User: A serine on one helix of my target, a DUF7229 domain-containing protein from Mycobacteriaceae, hydrogen-bonds with both CDR1 and CDR2 of a nanobody. What surrounds it?

Target: MSTNLITQITGLEPTYSVREAAVLLGRSYSWLDQRLRHGEFVQVDGTILQPLRSPGRYRYLTFRMVIDIAACCYRRRWYSFDQLNSVFHVLAVAAYRDAGDHGTPARDLLKQLSSRMAAIGCEDALSTAPPTVRK

Starting nanobody: QVQLQESGGGLVQAGGSLRLSCTYSGQIFFGLLSGWFRQAPGKERETVATIWSGGGTTQYADAVKGRFTISRDNAKDTVYLEMNSLKPEDTAVYYCASLVFLSGGRLSRNWGQGTQVTVSS

Structure prediction before any mutation:
């Protein structure tokens, strides 16, 4: 499954189908789909996160939206730190690979990650006691 | 691997000021979040202040708001804690911590060994 075609269509920011995003988040398609339909995630501006739609009617999520979903999962204790680490490792590797020879696009994407985690309030990721995982 | 070194602790009179420094080194690709924590004898470690790299967003414990300032110098890989109007209850070991992406893309959470701050009457 390739994100390069979607990126080429939408411009500078990587985008993902809901199925691709679920893989990046370490969740099933149905888990993510259900929570998106029920409005269980918020964007940094406080609005309910909803997938975007292409002219072909498929749903997609931007890289920033995937970051917001991951941060929400951590803040809501659905991710442990190890799970957050695994998700962010996958996102960082994807960003690093897409950067080519310069590394500037990867740093820009990781800067977005930092800014969005700050806006959602994930600073307890530094704490000595890892968050308790709960459903 | 990342190493953190705190400095700037010591003994100071109430009402005085100190500046703590935390320098980190290692094969860091991108620093995400840094912070200062403290632990007084017989008490649990508590967050003092944090700073995000992306927009410089800061957070402070209520007990230190208006008196302490966290900042960072990315060129020097250093995080600072300016402590003003110090009180005896600020006496603690102060620890620096960071959350960084290493050159291989792995996220690493790291703590320093601590520096003693003692505020006398």
């Amino acid at each position: 499954m390739s994100t390069n075609l979607i990126t080429q269509i939408t411009g500078l920011e990587p985008t993902y189908s809901v199925r691709e995003a679920a893989v990046l988040l370490g969740r099933s398609y149905s888990w993510l789909d259900q929570r998106l339909r029920h409005g269980e995630f918020v964007q940094v501006d406080g609005t309910i996160l909803q997938p975007l739609r292409s002219p072909g009617r498929y749903r997609y999520l931007t890289f920033r939206m995937v970051i917001d979903i991951a941060a929400c999962c951590y803040r809501r204790r659905w991710y442990s730190f190890d799970q957050l680490n695994s998700v962010f490792h996958v996102l960082a590797v994807a960003a690093y690979r897409d950067a080519g020879d310069h590394g500037t696009p990867a740093r820009d994407l990781l800067k977005q990650l930092s800014s969005r985690m700050a806006a959602i309030g994930c600073e307890d990721a530094l704490s000595t006691a890892p968050p308790t995982v709960r459903k | 691997q990342v190493q953190l070194q705190e400095s700037g602790g010591g003994l100071v009179q109430a009402g005085g000021s100190l500046r703590l420094s935390c320098t980190y080194s290692g094969q860091i690709f991108f620093g995400l979040l840094s912070g200062w924590f403290r632990q007084a004898p017989g008490k649990e470690r508590e967050t003092v202040a944090t700073i995000w790299s992306g927009g410089g967003t800061t957070q402070y414990a209520d007990a230190v708001k208006g008196r302490f300032t966290i900042s960072r110098d990315n060129a020097k890989d250093t995080v600072y804690l300016e402590m003003n109007s110090l009180k005896p209850e600020d006496t603690a070991v102060y620890y620096c911590a960071s959350l960084v992406f290493l050159s291989g893309g792995r996220l690493s959470r790291n703590w320093g060994q601590g520096t003693q701050v003692t505020v006398s009457s």

Model: That is target S114, numbering each chain sequentially rather than by an antibody scheme. Binder phenylalanines cover target L110 on one side, while binder L33 and W52 meet target E123 on the other. The structures and binding changes here are computed predictions, not observations.

User: Trial 1 is S53→Y/L99→N/R106→Q. Binder S53 hydrogen-bonds to target S114; in CDR3, L99 grazes target L126 and R106 grazes target H89.

Model: Predicted affinity falls sharply, and no reliable pose emerges. Tyrosine may crowd the helix, but no substitution can be singled out.

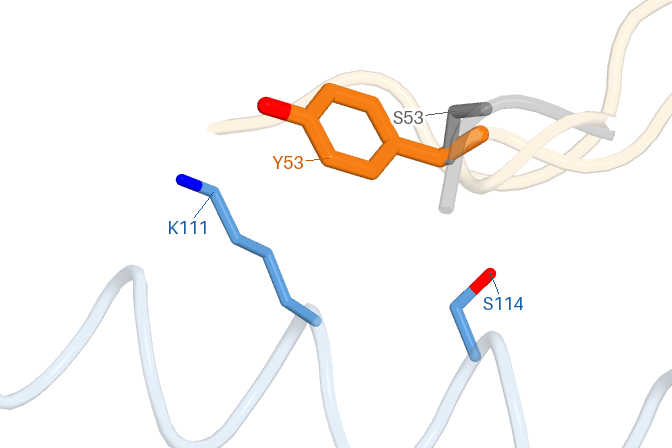
S53→Y near target K111 and S114, with the old side chain gray, the new orange and target residues blue. Dashes in these pictures mark polar contacts in a single prediction; the text goes by what most predictions agree on, which may be fewer bonds.

User: What about L33→R? This CDR1 leucine rests against target E123 and L126.

Model: It brings a large predicted loss, with the binding geometry unresolved. Burying a charge beside target L126 probably costs more than pairing with E123 could repay.

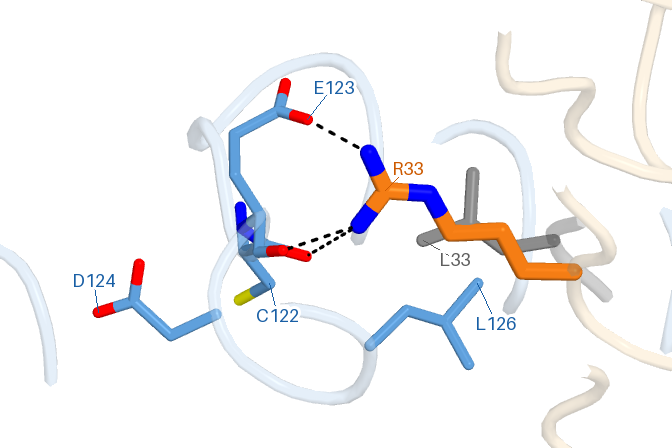
L33→R near target E123 and L126.

User: And S34→K next door, where the serine only brushes target L126?

Model: It is predicted to weaken binding. The new contacts are uncertain, but a long, charged side chain may not fit there.

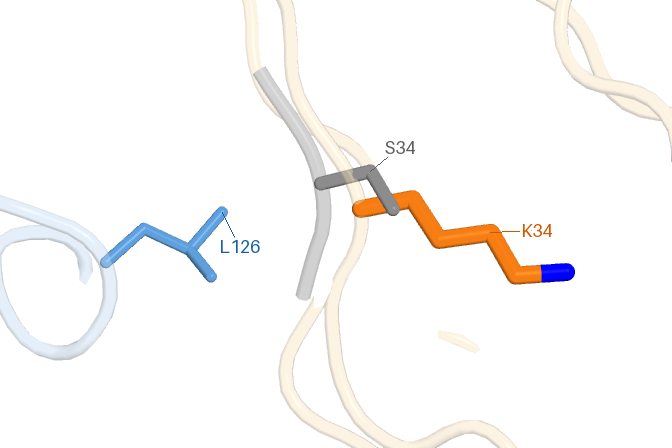
S34→K beside target L126.

User: Trial 4 is S34→G/R109→K. In CDR3, R109 lies against target F81 and L126 and hydrogen-bonds to the backbone of target A125.

Model: The pair is predicted to destabilize the complex greatly. Without a dependable structure, the cause stays open.

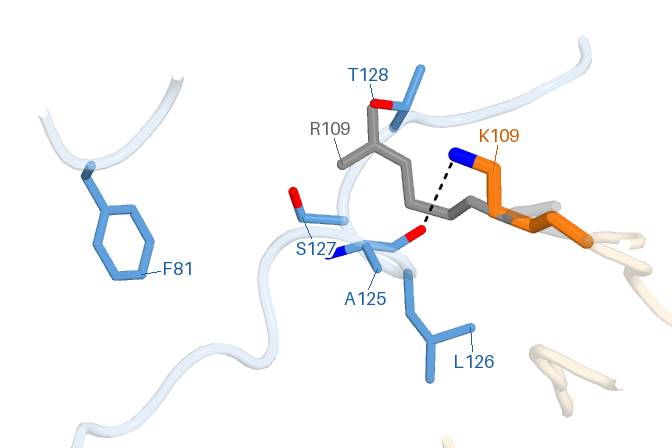
R109→K near target F81, A125 and L126.

User: How does G54→S/S103→R fare? The backbone of binder G54 bonds to target S114, and S103 in CDR3 skims target Y96.

Model: Predicted affinity falls, and the nanobody cannot be placed reliably. Either larger side chain might disturb its loop.

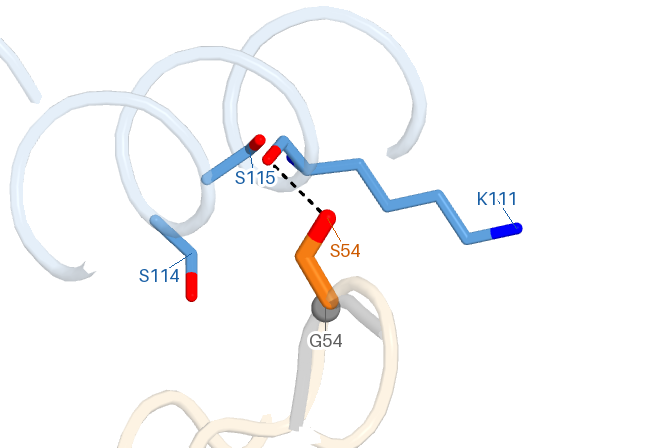
G54→S near target K111, S114 and S115.

User: Next is F29→L/L32→F/S103→P. In CDR1, F29 contacts target Y96, A106, R107 and L110, while L32 contacts target L113 and S114.

Model: The predicted loss is large, leaving no trustworthy pose. Phenylalanine could crowd the helix or proline distort CDR3, but the effects are not separated.

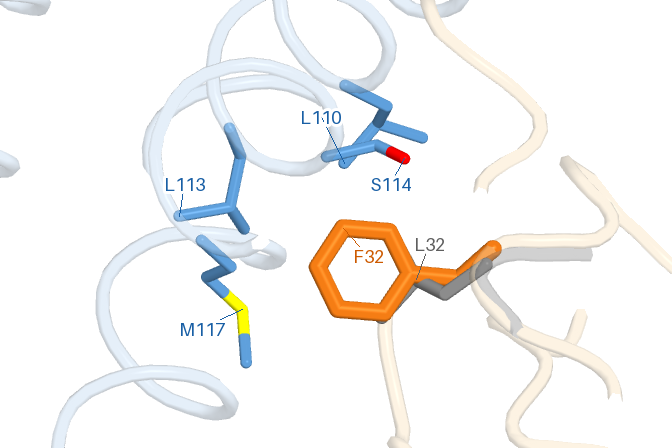
L32→F near target L110, L113, S114 and M117.

User: What of R109→T alone, replacing the arginine that reaches the target's A125 backbone?

Model: Binding is predicted to weaken. The geometry is unclear, though threonine is probably too short to make that bond.

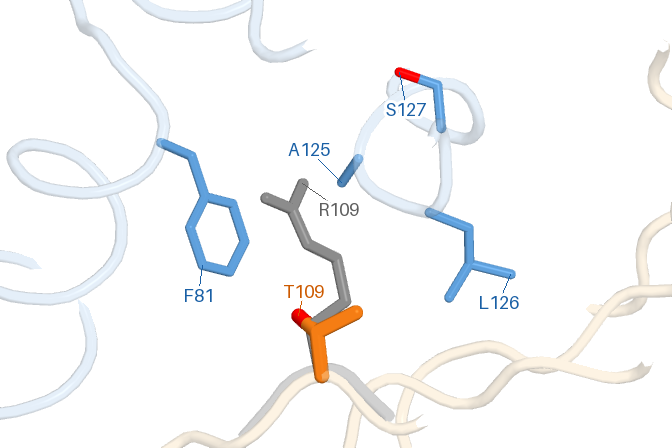
R109→T near target F81, A125 and L126.

User: Trial 8 is G31→P/Q59→R. Binder G31 has no lasting contact, and Q59 in CDR2 leans on target E123.

Model: This is a predicted gain, and it replaces the starting design as the incumbent. Binder R59 forms a salt bridge with target E123 and bonds to the backbone of target A118. Binder W52 also bonds to that glutamate, though binder L32 loses some packing. Charge pairing is the likely reason, but proline may contribute by stiffening CDR1.

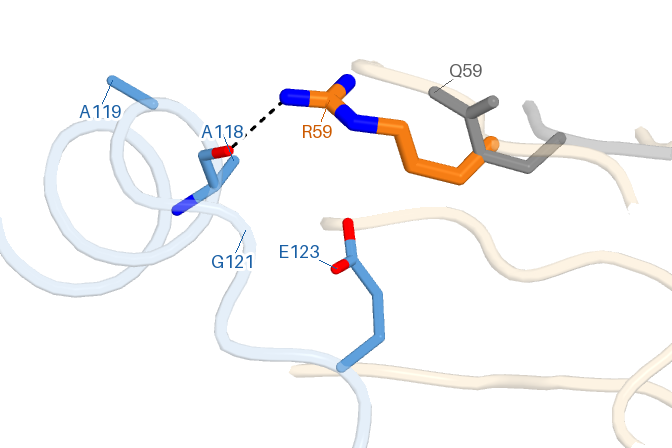
Q59→R near target A118 and E123.

User: Then L33→F/S34→L/W52→L? The first two border target L126, while W52 in CDR2 spreads over target S114, M117, A118, C122 and E123.

Model: Predicted affinity drops steeply, with no settled pose. Leucine lacks tryptophan's broad ring and hydrogen-bond donor, and the added bulk in CDR1 may also hurt.

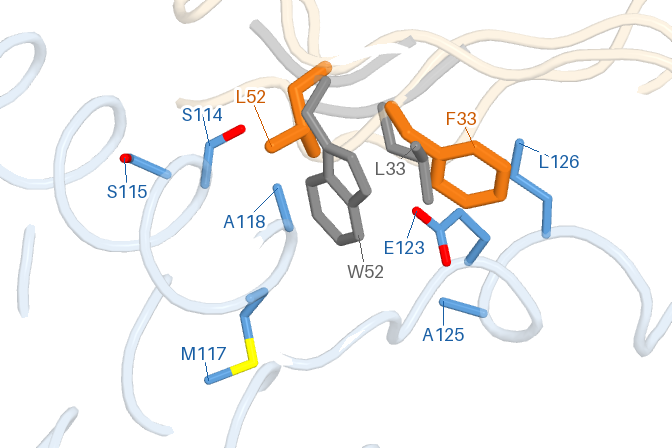
W52→L/L33→F near target M117, E123 and L126.

User: Trial 10 is S53→G/G54→D. Both old residues bond to target S114 through their backbones.

Model: The pair is predicted to strengthen binding and is carried forward. Binder G53 keeps its bond, while D54 trades that contact for a salt bridge with target K111. The new glycine may let the turn accommodate aspartate.

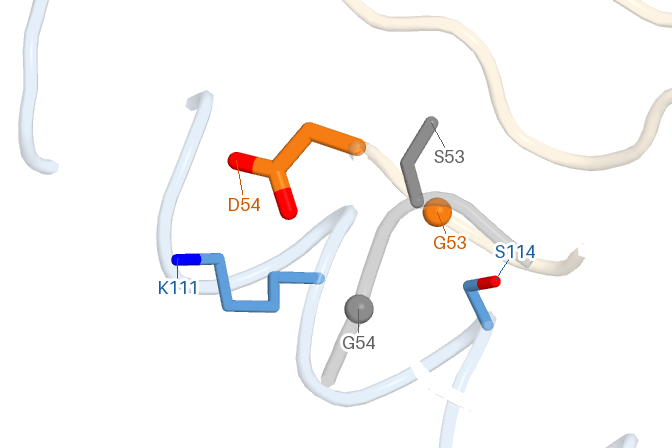
S53→G/G54→D near target K111 and S114.

User: What about G104→S/G105→Y in CDR3? G104 has no regular partner, and G105 just reaches target Y96.

Model: A large predicted loss follows. Binder S104 grazes target H89, and Y105 bonds to it through the backbone while covering target A92 and Y96. However, binder F29 leaves target Y96 and A106, and binder L32 leaves target L110, so the new packing may displace CDR1.

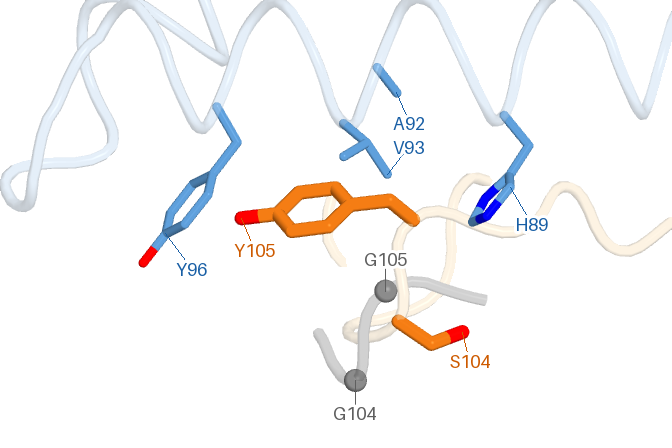
G104→S/G105→Y near target H89, A92 and Y96.

User: Trial 12 is F29→L/D54→G/R109→K. Binder F29 nestles among target Y96, H102, G103, A106, R107 and L110. Binder D54 pairs with target K111, and R109 now bonds to target N85.

Model: Predicted affinity rises, making this the incumbent. Binder L29 keeps target Y96, R107 and L110; the G54 backbone bonds to target S114 and S115; and K109 bonds to the target's A125 backbone while lying against L126. Those bonds may explain the gain, though credit cannot be divided. F29→L and R109→K both appear in earlier losing combinations, so a group's result need not apply to each member.

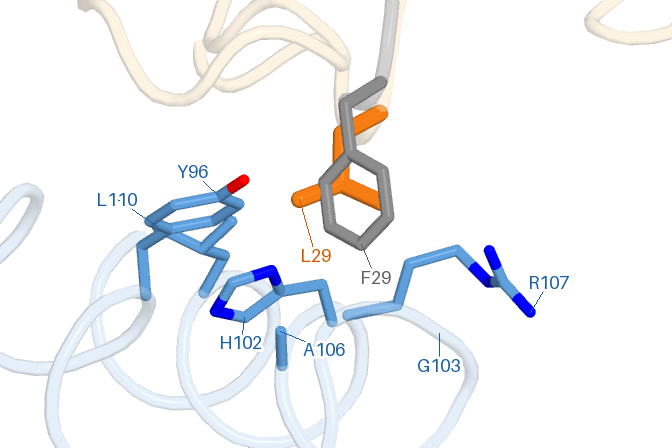
F29→L near target Y96, R107 and L110.

User: And G53→L/S103→F? Binder G53 has its backbone bond to target S114, and S103 lightly touches target Y96.

Model: They are predicted to destabilize the complex severely. No clear pose results, and either bulky residue could be responsible.

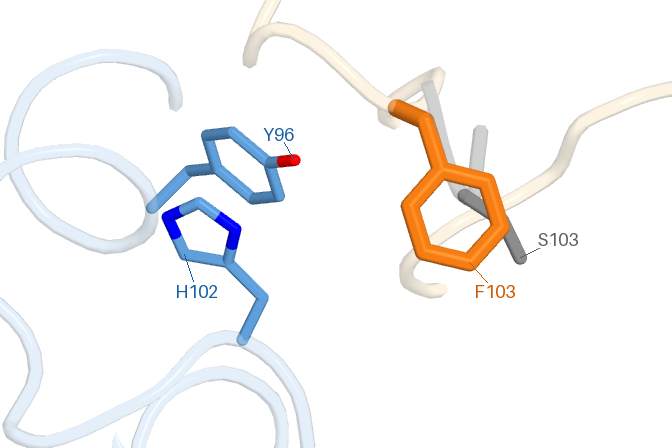
S103→F near target Y96 and H102.

User: What does G105→Y do alone, starting from that faint contact with target Y96?

Model: It is predicted to weaken binding greatly. Binder Y105 makes a backbone bond to target H89 and covers A92, V93 and Y96, but binder L32 again loses target L110. Tyrosine alone suffices for the loss, perhaps by shifting how the nanobody sits.

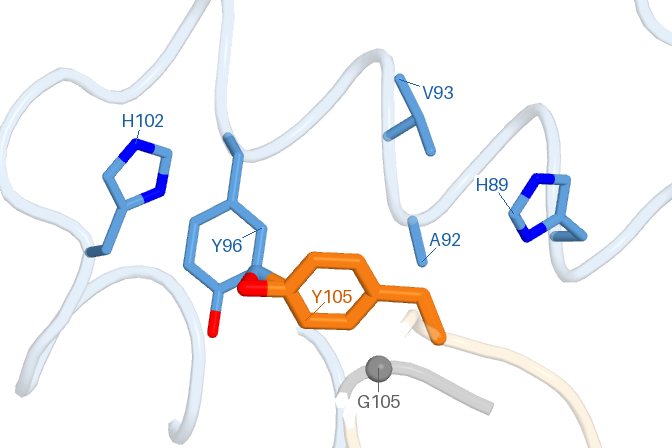
G105→Y near target H89, A92, V93 and Y96.

User: Trial 15 is G54→D alone. The glycine's backbone currently bonds to target S114 and S115.

Model: The predicted loss is large. The salt bridge to target K111 returns, but those backbone bonds go, and packing shifts elsewhere. Glycine seems to suit this turn better, so trial 10's gain may reflect S53→G or the different surrounding sequence.

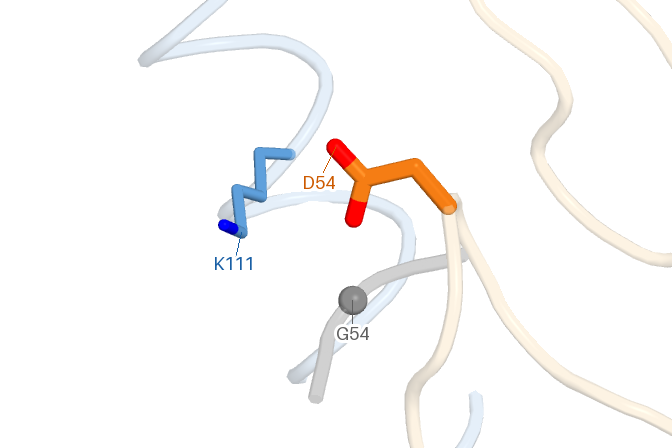
G54→D beside target K111.

User: How about G55→D? This CDR2 glycine brushes target K111 and S115.

Model: It is predicted to stabilize the complex and joins the incumbent. Binder D55 rests on target S115 and binder F37 gains target S127, while some other contacts lapse. Nearby target K111 might favor a negative charge, but no salt bridge appears, and the contacts do not clearly explain the gain.

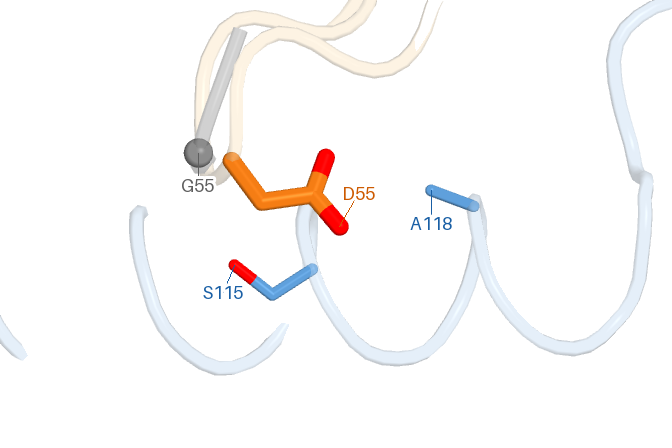
G55→D near target S115 and A118.

User: And D55→A/L99→I? Binder D55 sits on target S115, and L99 grazes target M117 and L126.

Model: Predicted affinity falls a long way, and the arrangement is uncertain. Removing aspartate may undo its benefit, or isoleucine's branching may disturb the base of CDR3.

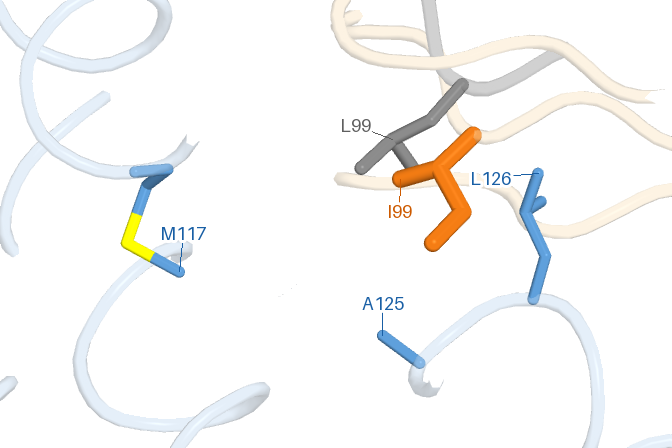
L99→I near target M117, A125 and L126.

User: Which design is best overall?

Model: The incumbent from trial 16, carrying F29→L/G31→P/S53→G/G55→D/Q59→R/R109→K, shows a large predicted gain over the start.

Its sequence: QVQLQESGGGLVQAGGSLRLSCTYSGQILFPLLSGWFRQAPGKERETVATIWGGDGTTRYADAVKGRFTISRDNAKDTVYLEMNSLKPEDTAVYYCASLVFLSGGRLSKNWGQGTQVTVSS

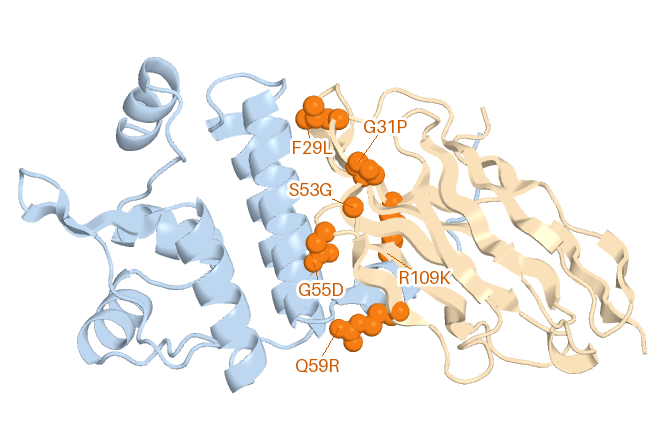
The whole final complex, with the target pale blue, the binder pale orange and side chains that differ from the start as orange spheres.

User: What does this target want from a binder?

Model: The predictions favor hydrophobic cover: binder L29, F30 and F101 around target L110, binder L33 and F37 on target L126, and binder W52 across target M117 through E123. Around these, they favor arginine at binder 59 facing target E123 and a long hydrogen-bond donor at 109 reaching the target's A125 backbone. Beside target S114 and S115, they prefer glycines at binder 53 and 54, followed by aspartate at 55.

They disfavor arginine at binder 33, lysine at 34, aspartate at 54, tyrosine at 105 and threonine at 109. Bulk at 53 or 103 and replacement of W52 also look risky, though these appear only in combinations. A new salt bridge or aromatic contact can still accompany a predicted loss when existing contacts give way.